The target was the CATRA-Associated Small Protein domain-containing protein from Lentzea, possibly a single domain of it: MVTIDPELVRDVAEKIQWFVDGRRTPNVWQRFDSALTAVGAAHGANDAAAMEQVLYELELLSRRVAEKQGQESAEEPPPKVRDRANELVHTLLPDDEQDE

The starting binder was a nanobody, numbered here sequentially along its chain: QVQLVETGGGLVQAGGSLRLSCAASGRTIRNYSIAWFRQAPGTEREFVALINFSGSTYYADSVKGRFVISRDNDKNMAYLQMNSLKSEDTAIYYCGATRNLSAYLNREEKNYDYWGQGTQVTVSS

Modelled complex:
């Protein structure tokens, strides 16, 4: 049962990676963490419109981060956020060729 | 199971260039982050460069501006272009592959699932 465009799913996964590769303020991490929850819900429901909405929200958030770069309060991803992101991307991009 | 094989090592004079290749088989690397590490005798493996599955790149301070990591998912390959080589770059170079996202974690060798057998780079003065 596949209703979400694989390219959309990969775009979301790449955006998630972009966030965890940088230093962000605690407020950005909080918003990102909420977006991870929304990605998981959209994926589990095979809801393409919800997934597009979450990608849009992540893109908007990333633009705000880029415009405010250099703020002193930026930090590495909190461990819980990092681990949630990692687990989610493994779900979004399964390892198709393993043992085939 | 991902098999990785490094090629391109050799002897080069200081100031010279080499291009290392990391050929993957068994599985496509398009969802993997790929890194180069190096190990000189008597030391632990040291992070050199990382390219994540989205294409973003990261480098150790000691090689920044001199080395360029790249990938070609269609050929299932990753590369390390090494310019302005110094004697301190002498080491066995290893490529590794991981599904972990975080560039912060992927600087640590323990977070890699697959490794090649390495290729020797020797830089003479």
């Amino acid at each position: 049962m596949v209703t979400i465009d694989p390219e959309l799913v990969r775009d979301v996964a790449e955006k998630i990676q972009w966030f965890v590769d940088g230093r962000r303020t605690p407020n950005v991490w909080q918003r990102f963490d909420s977006a991870l929850t929304a990605v998981g819900a959209a994926h589990g429901a095979n809801d393409a419109a919800a997934m597009e909405q979450v990608l849009y929200e992540l893109e908007l958030l990333s633009r705000r981060v880029a415009e405010k770069q250099g703020q002193e309060s930026a930090e590495e991803p909190p461990p819980k956020v990092r681990d949630r992101a990692n687990e989610l991307v493994h779900t979004l991009l399964p390892d198709d060729e393993q043992d085939e | 199971q991902v098999q990785l094989v490094e090629t391109g090592g050799g002897l080069v004079q200081a100031g010279g260039s080499l291009r290392l290749s990391c050929a993957a088989s068994g599985r496509t690397i398009r969802n993997y982050s790929i890194a180069w590490f190096r190990q000189a005798p008597g030391t632990e493996r040291e992070f050199v460069a990382l390219i994540n599955f989205s294409g973003s790149t990261y480098y150790a301070d000691s090689v920044k501006g001199r080395f360029v990591i790249s990938r070609d998912n269609d050929k299932n390959m990753a590369y390390l272009q090494m310019n302005s080589l110094k004697s301190e770059d002498t080491a066995i170079y290893y490529c590794g592959a991981t599904r972990n996202l975080s560039a912060y974690l992927n600087r640590e060798e323990k977070n890699y699932d697959y490794w090649g057998q390495g290729t020797q780079v020797t830089v003479s003065s």

The site on the target comprised a helical stretch from Arg10 to Asp21, another from Arg82 to His90, and nearby loops, including an acidic tail from Asp95 onward. All structures and binding effects described here were computed rather than measured. Each variant was made from, and compared with, the best design so far, termed the reference.

## Asn100 to Tyr and Ala103 to Lys

In the binder's CDR3, Asn100 grazed target Asn86, and the backbone of Ala103 hydrogen-bonded to target Asp21. Substituting Tyr and Lys, respectively, rendered the binder less potent in the prediction. Tyr100 remained peripheral, while Lys103 added packing and a further hydrogen bond at Asp21. These contacts did not explain the loss, although binder Ser54 gave up its backbone bond to target Gln17.

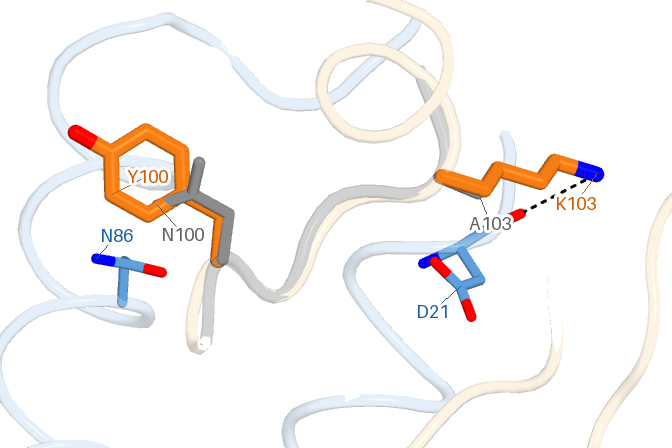
Ala103 to Lys and Asn100 to Tyr beside Asp21 and Asn86, with old side chains gray, new ones orange and target residues blue. Here and below, any dashes link polar atoms that lie close in one sampled model; some don't hold up in repeat predictions, and the text doesn't count them.

## Ser54 to Trp and Arg99 to Gly

Ser54 in CDR2 lay against target Glu14 and hydrogen-bonded to Gln17. Arg99 in CDR3 rested on target His90, bonded to the Leu93 backbone and formed a salt bridge with Asp95. Substituting Trp and Gly, respectively, greatly weakened predicted binding. No reliable pose emerged. Crowding at position 54, removal of the arginine's interactions, or both could have been responsible.

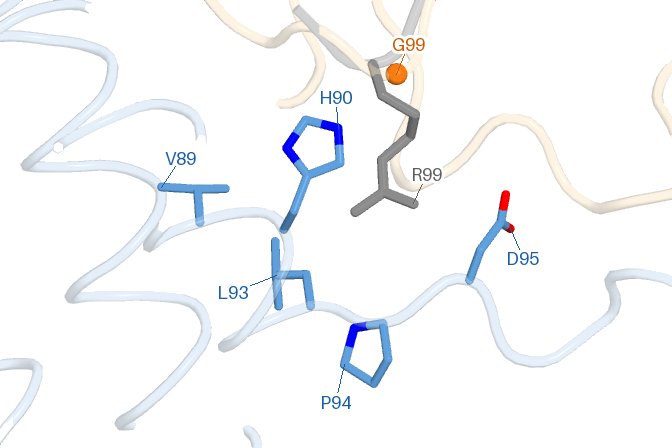
Arg99 to Gly, overlaid on the reference pose, near target His90, Leu93 and Asp95.

## Ser54 to Glu

Ser54, beside target Glu14 and Gln17, was next changed alone to Glu. This was a large predicted loss for binding, and the binder could not be placed with confidence. A longer, negatively charged side chain probably suited neither the available space nor the neighboring Glu14.

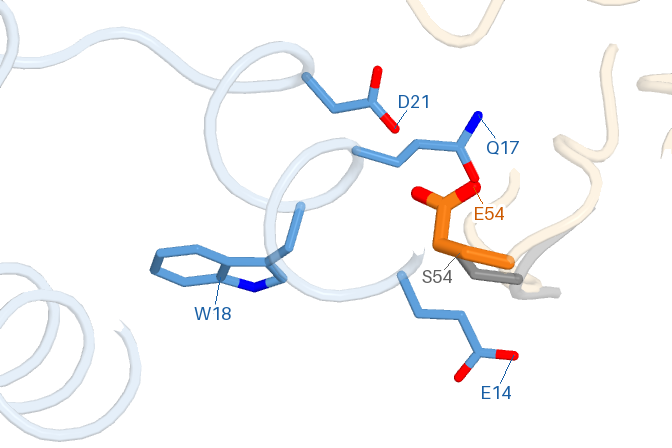
Ser54 to Glu, overlaid on the reference pose, near target Glu14, Gln17 and Asp21.

## Gly26 to Tyr and Arg30 to Leu

In CDR1, Gly26 had no persistent contact, while Arg30 bonded through its backbone to target Arg10, bringing like charges together. With Tyr26 and Leu30, the modelled grip was looser than before. Leu30 kept the bond and packed against Arg10, and Tyr26 skimmed the target's tail. Any relief of charge repulsion was apparently outweighed, for reasons the contacts did not reveal.

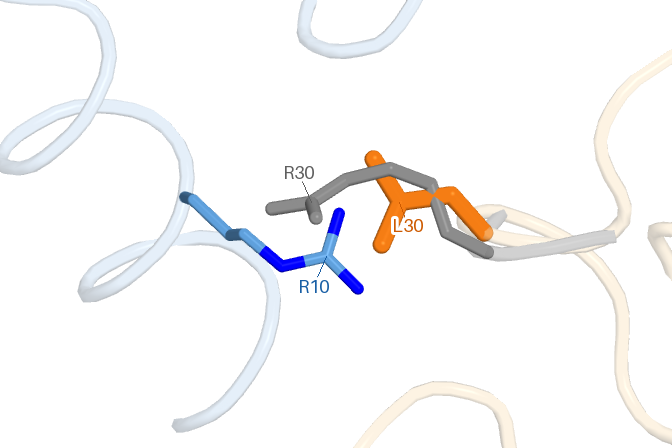
Arg30 to Leu beside target Arg10.

## Arg27 to Ser

Arg27 in CDR1 lay against target Asp95 and formed a salt bridge with it. Substitution with Ser rendered the binder neither more nor less potent in the prediction, and the reference was retained. Ser27 merely brushed target Gln98. The bridge thus seemed dispensable, perhaps because exposed ion pairs gain little over contact with water.

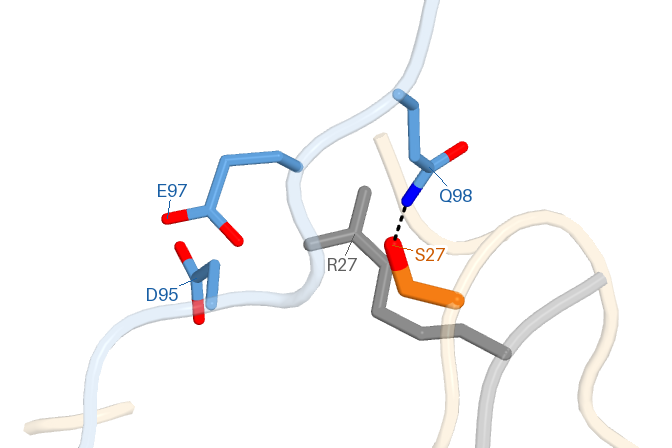
Arg27 to Ser near target Asp95, Glu97 and Gln98.

## Leu101 to Gln

Leu101 in CDR3 nestled among target Gln17, Val20, Ala85, Asn86 and Val89, with backbone hydrogen bonds to Gln17 and Asn86. Substitution with Gln sharply weakened predicted binding and left no dependable pose. The largely nonpolar pocket between the helices probably could not compensate an amide for losing its water.

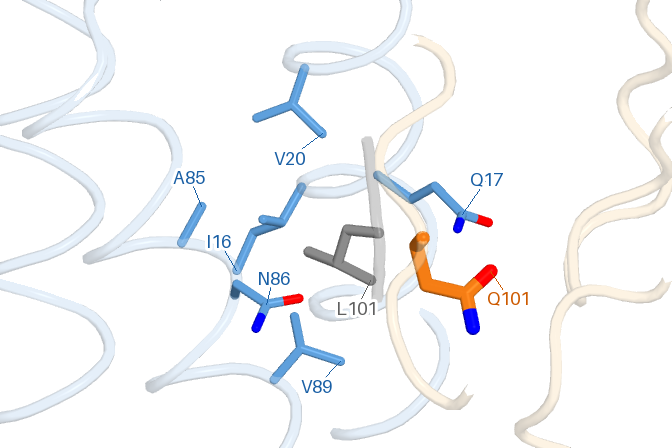
Leu101 to Gln, overlaid on the reference pose, among target Val20, Ala85, Asn86 and Val89.

## Ser54 to Thr and Asn100 to Gln

Ser54, which contacted target Glu14 and Gln17, became Thr, and Asn100, at the edge of target Asn86, became Gln. The pair was a predicted gain for binding and became the reference. Thr54 packed against both Glu14 and Gln17, though without serine's hydrogen bonds, while Gln100 stayed marginal. Binder Arg99 also gained a hydrogen bond to target His90. Threonine's extra methyl group may have improved the fit, but neither substitution was tested alone.

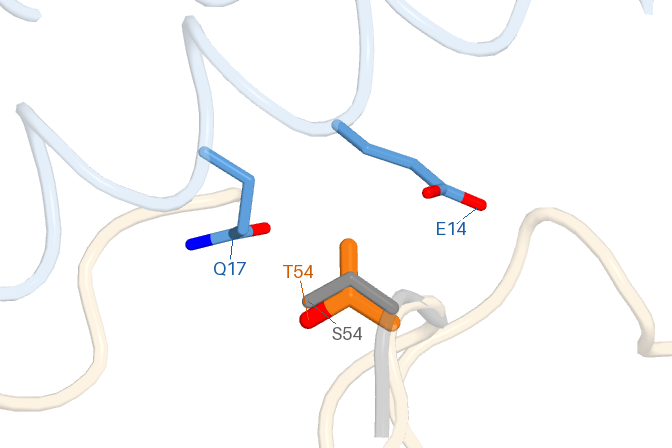
Ser54 to Thr beside target Glu14 and Gln17.

## Leu101 to Ile

Leu101, in the pocket lined by target Val20, Ala85 and Val89, was changed to its isomer Ile. The variant's computed grip was tighter than before, and it became the reference. Ile101 kept the backbone bonds and all the packing except that against target Gln17. Since the contacts changed little, the benefit may have come from shape, with branching nearer the backbone fitting the pocket or steadying the loop.

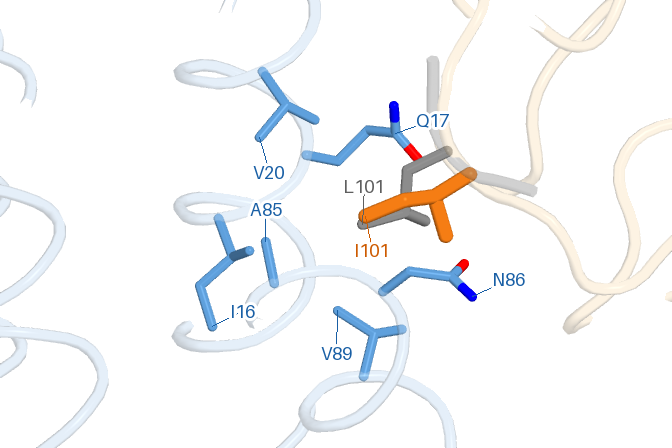
Leu101 to Ile among target Gln17, Val20, Ala85, Asn86 and Val89.

## Thr28 to Asn and Asn52 to Lys

Thr28 in CDR1 hardly reached target Glu97, while Asn52 in CDR2 lay on target Gln17 and hydrogen-bonded to Asp21. Substituting Asn and Lys, respectively, rendered the binder much less potent in the prediction. Asn28 made a backbone bond with target Asp96, and Lys52 formed a salt bridge with Asp21 and bonded to Gln17. However, binder Ile101 lost its bond to Gln17, and Phe53 left target Ala13 and Glu14. Confining a charge here may have been costly, but the contacts gave no clear cause.

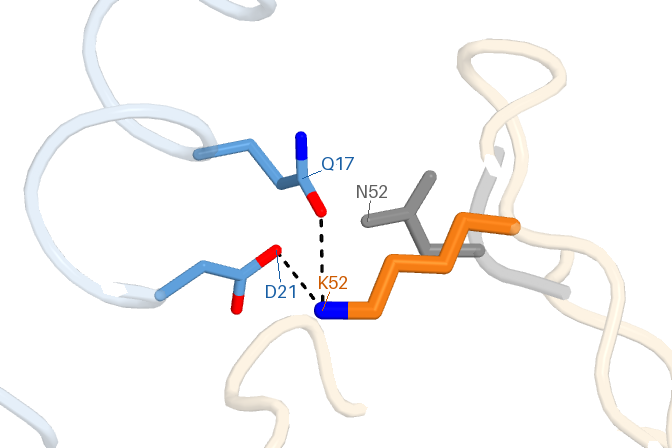
Asn52 to Lys beside target Gln17 and Asp21.

## Asn52 to Gln

Asn52, in contact with target Gln17 and Asp21, was then lengthened to Gln. This strengthened predicted binding and was carried forward. Gln52 kept the same contacts, but its neighbors adjusted: Thr54 hydrogen-bonded to target Gln17, Ile101 packed against it, and the Ala103 backbone bonded to Asp21. The longer neutral amide probably let the loops settle better. Binder Phe53 again left target Ala13 and Glu14, so that shift was unlikely to explain the preceding result.

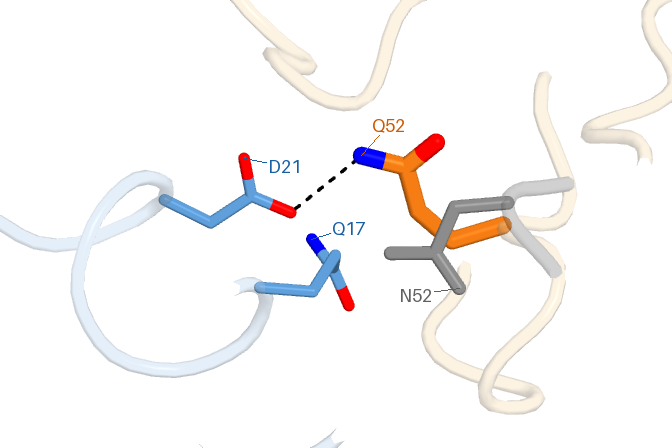
Asn52 to Gln beside target Gln17 and Asp21.

## Arg27 to Tyr

Arg27 now lay along target Asp95, Asp96 and Glu97, still bridging to Asp95. Substitution with Tyr was predicted to be binding-neutral and was not kept. Tyr27 rested on Glu97, while binder Gly26, Thr28 and Asn31 gained hydrogen bonds to the target's backbone. The tail appeared able to accommodate different arrangements of CDR1.

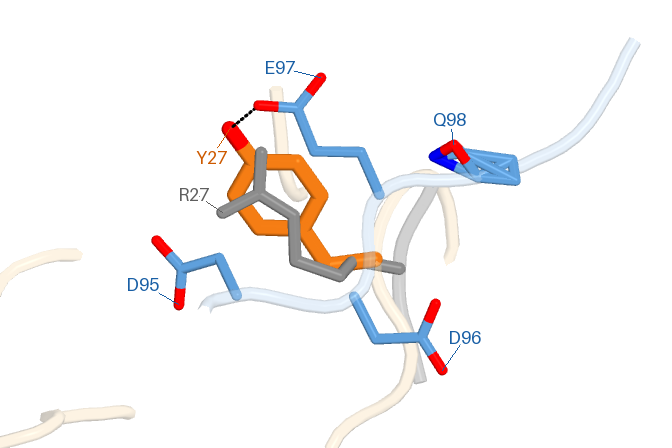
Arg27 to Tyr near target Asp95, Asp96 and Glu97.

## Arg27 to Leu and Ala103 to His

Arg27, on the target's acidic tail, became Leu, and Ala103, bonded through its backbone to target Asp21, became His. The modelled grip was far looser than before. Leu27 made no lasting contact, while His103 pressed against Asp21 and binder Tyr104 lost its bond to that residue's backbone. Because position 27 had tolerated Ser and Tyr, bulk at 103 was the likelier cause, consistent with the Lys103 variant, although it was never isolated.

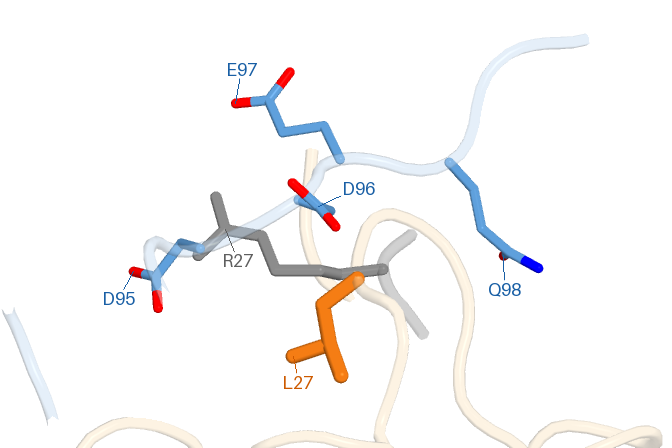
Arg27 to Leu near target Asp95, Asp96 and Glu97.

## Tyr104 to Asn

Tyr104 in CDR3 packed against target Asp21, Glu76 and Pro77 and hydrogen-bonded to the backbone of Asp21 and Gly22. Substitution with Asn rendered the binder neither more nor less potent in the prediction and was not adopted. Asn104 instead hydrogen-bonded to Glu76. Either this compensated, or the ring had contributed less than its contacts suggested.

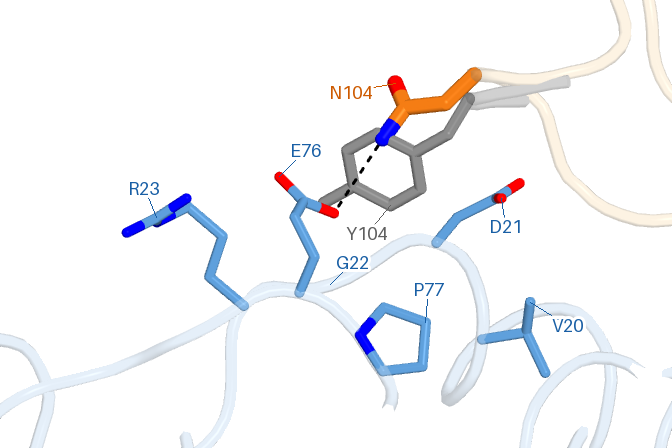
Tyr104 to Asn near target Asp21, Gly22, Glu76 and Pro77.

## Gln100 to Ile

Gln100 made only glancing contact with target Asn86 and His90. Substitution with Ile left predicted binding essentially unchanged, and Gln was retained. Ile100 was equally peripheral, which probably explained why exchanging a polar side chain for a nonpolar one mattered so little.

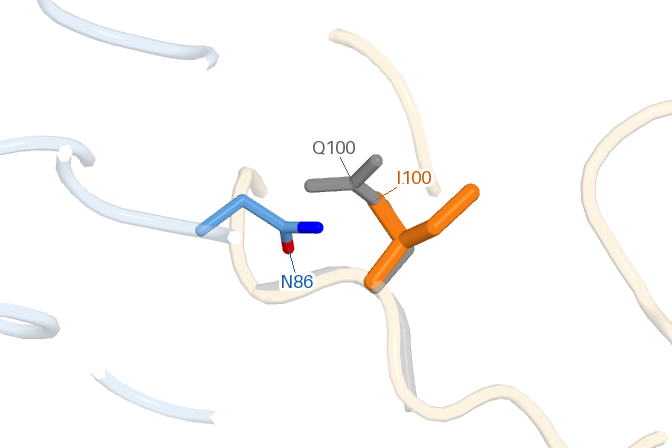
Gln100 to Ile beside target Asn86.

## Ile101 to Leu

Ile101, occupying the target's pocket and bonded to Gln17 and Asn86, was returned to Leu. The reversion was a predicted loss for binding. Leu101 packed against the same residues but lacked the backbone bond to Gln17. Leucine had made that bond in the starting design, so side-chain shape remained the more consistent explanation for the preference for Ile.

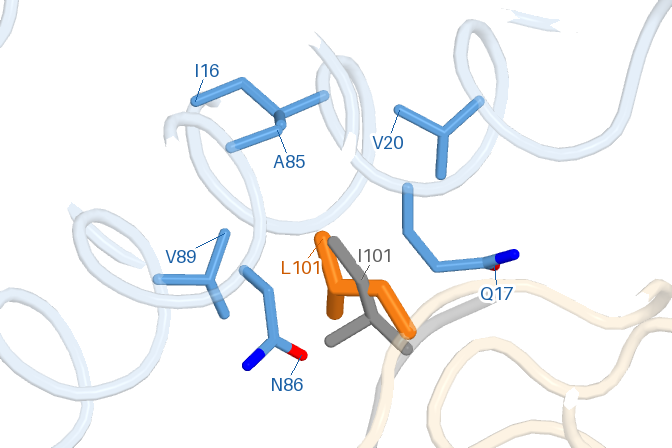
Ile101 to Leu among target Gln17, Val20, Ala85, Asn86 and Val89.

## Gly26 to Arg and Leu105 to Arg

Gly26 lightly touched target Gln98, and Leu105 in CDR3 lay against target Arg82. With Arg at both positions, the computed grip was looser than before. Arg26 made a backbone bond with Gln98, whereas Arg105 placed a positive charge beside Arg82. Repulsion was a plausible cause, as was the loss of glycine's flexibility, a feature shared with the Tyr26 variant.

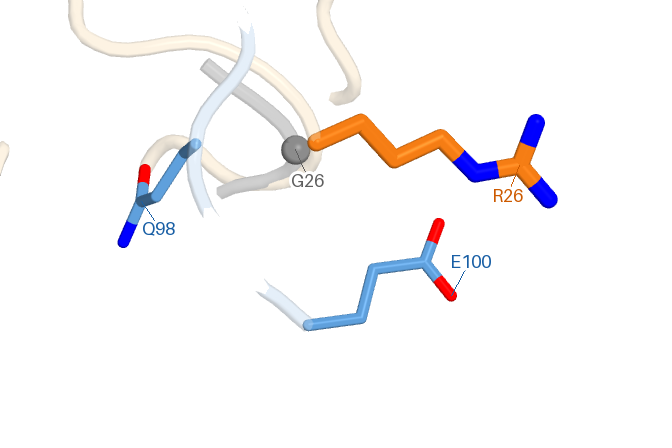
Gly26 to Arg near target Gln98 and Glu100.

## Tyr104 to Phe and Leu105 to Asn

Tyr104, spanning target Asp21, Gly22, Glu76 and Pro77, became Phe, and Leu105, on target Arg82, became Asn. Together they rendered the binder no more or less potent in the prediction, so the reference stood. Phe104 preserved the packing without the hydrogen bonds, Asn105 hydrogen-bonded to Arg82, and binder Ser102 gained contact with target Val20. These gains and losses may have balanced.

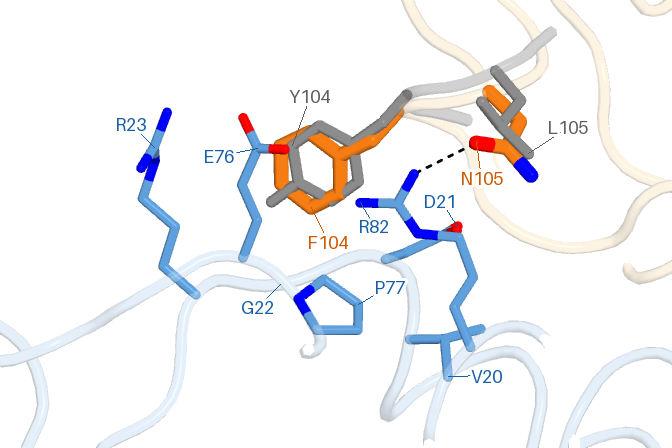
Tyr104 to Phe and Leu105 to Asn near target Asp21, Glu76, Pro77 and Arg82.

## Tyr58 to Arg

Tyr58 in CDR2 rested on target Asp21 and hydrogen-bonded to it. Substitution with Arg left predicted binding about the same and was not kept. Arg58 formed a salt bridge with Asp21 and bonded to its backbone, but binder Ile101 and Tyr104 lost bonds to target Gln17 and Asp21, respectively. The ion pair apparently replaced existing interactions without improving on them.

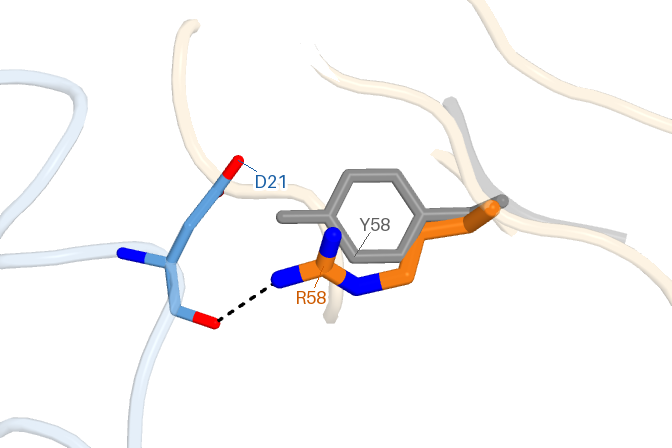
Tyr58 to Arg beside target Asp21.

## The final design and the target's preferences

The best design carried Asn52 to Gln, Ser54 to Thr, Asn100 to Gln and Leu101 to Ile. It was predicted to bind far better than the starting nanobody, with a confidently modelled interface.

Final sequence: QVQLVETGGGLVQAGGSLRLSCAASGRTIRNYSIAWFRQAPGTEREFVALIQFTGSTYYADSVKGRFVISRDNDKNMAYLQMNSLKSEDTAIYYCGATRQISAYLNREEKNYDYWGQGTQVTVSS

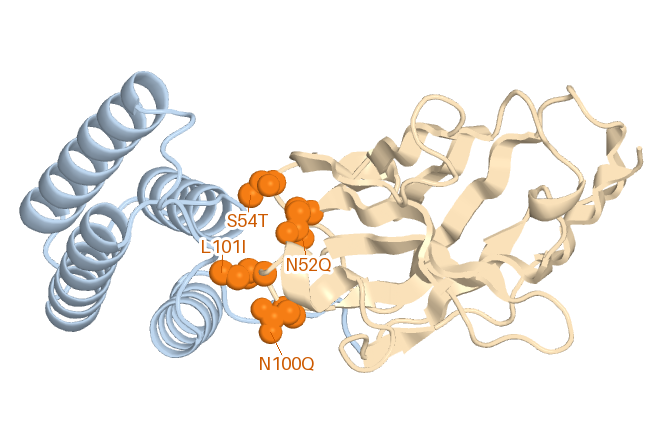
The final complex, with the target pale blue, the binder pale orange and side chains differing from the start as orange spheres.

The predictions favored a nonpolar side chain at binder position 101, with Ile preferred to Leu, in the pocket of target Val20, Ala85 and Val89. Around target Glu14, Gln17 and Asp21, they favored neutral polar residues: Gln at 52 and a small Thr or Ser at 54. Binder Phe53, against target Val89 and Leu93, and Arg99, against His90 and Asp95, persisted in the final interface, although neither was tested alone. Binder positions 27, 58, 100 and 104 accepted quite different side chains.

The clearest features to avoid were a polar residue at 101 and an acidic one at 54. Evidence from paired substitutions also argued, less firmly, against bulk at 103, Lys at 52, a positive charge facing target Arg82, and replacing Gly26. Overall, the predictions favored small refinements of fit against the target's helices over added charge or bulk.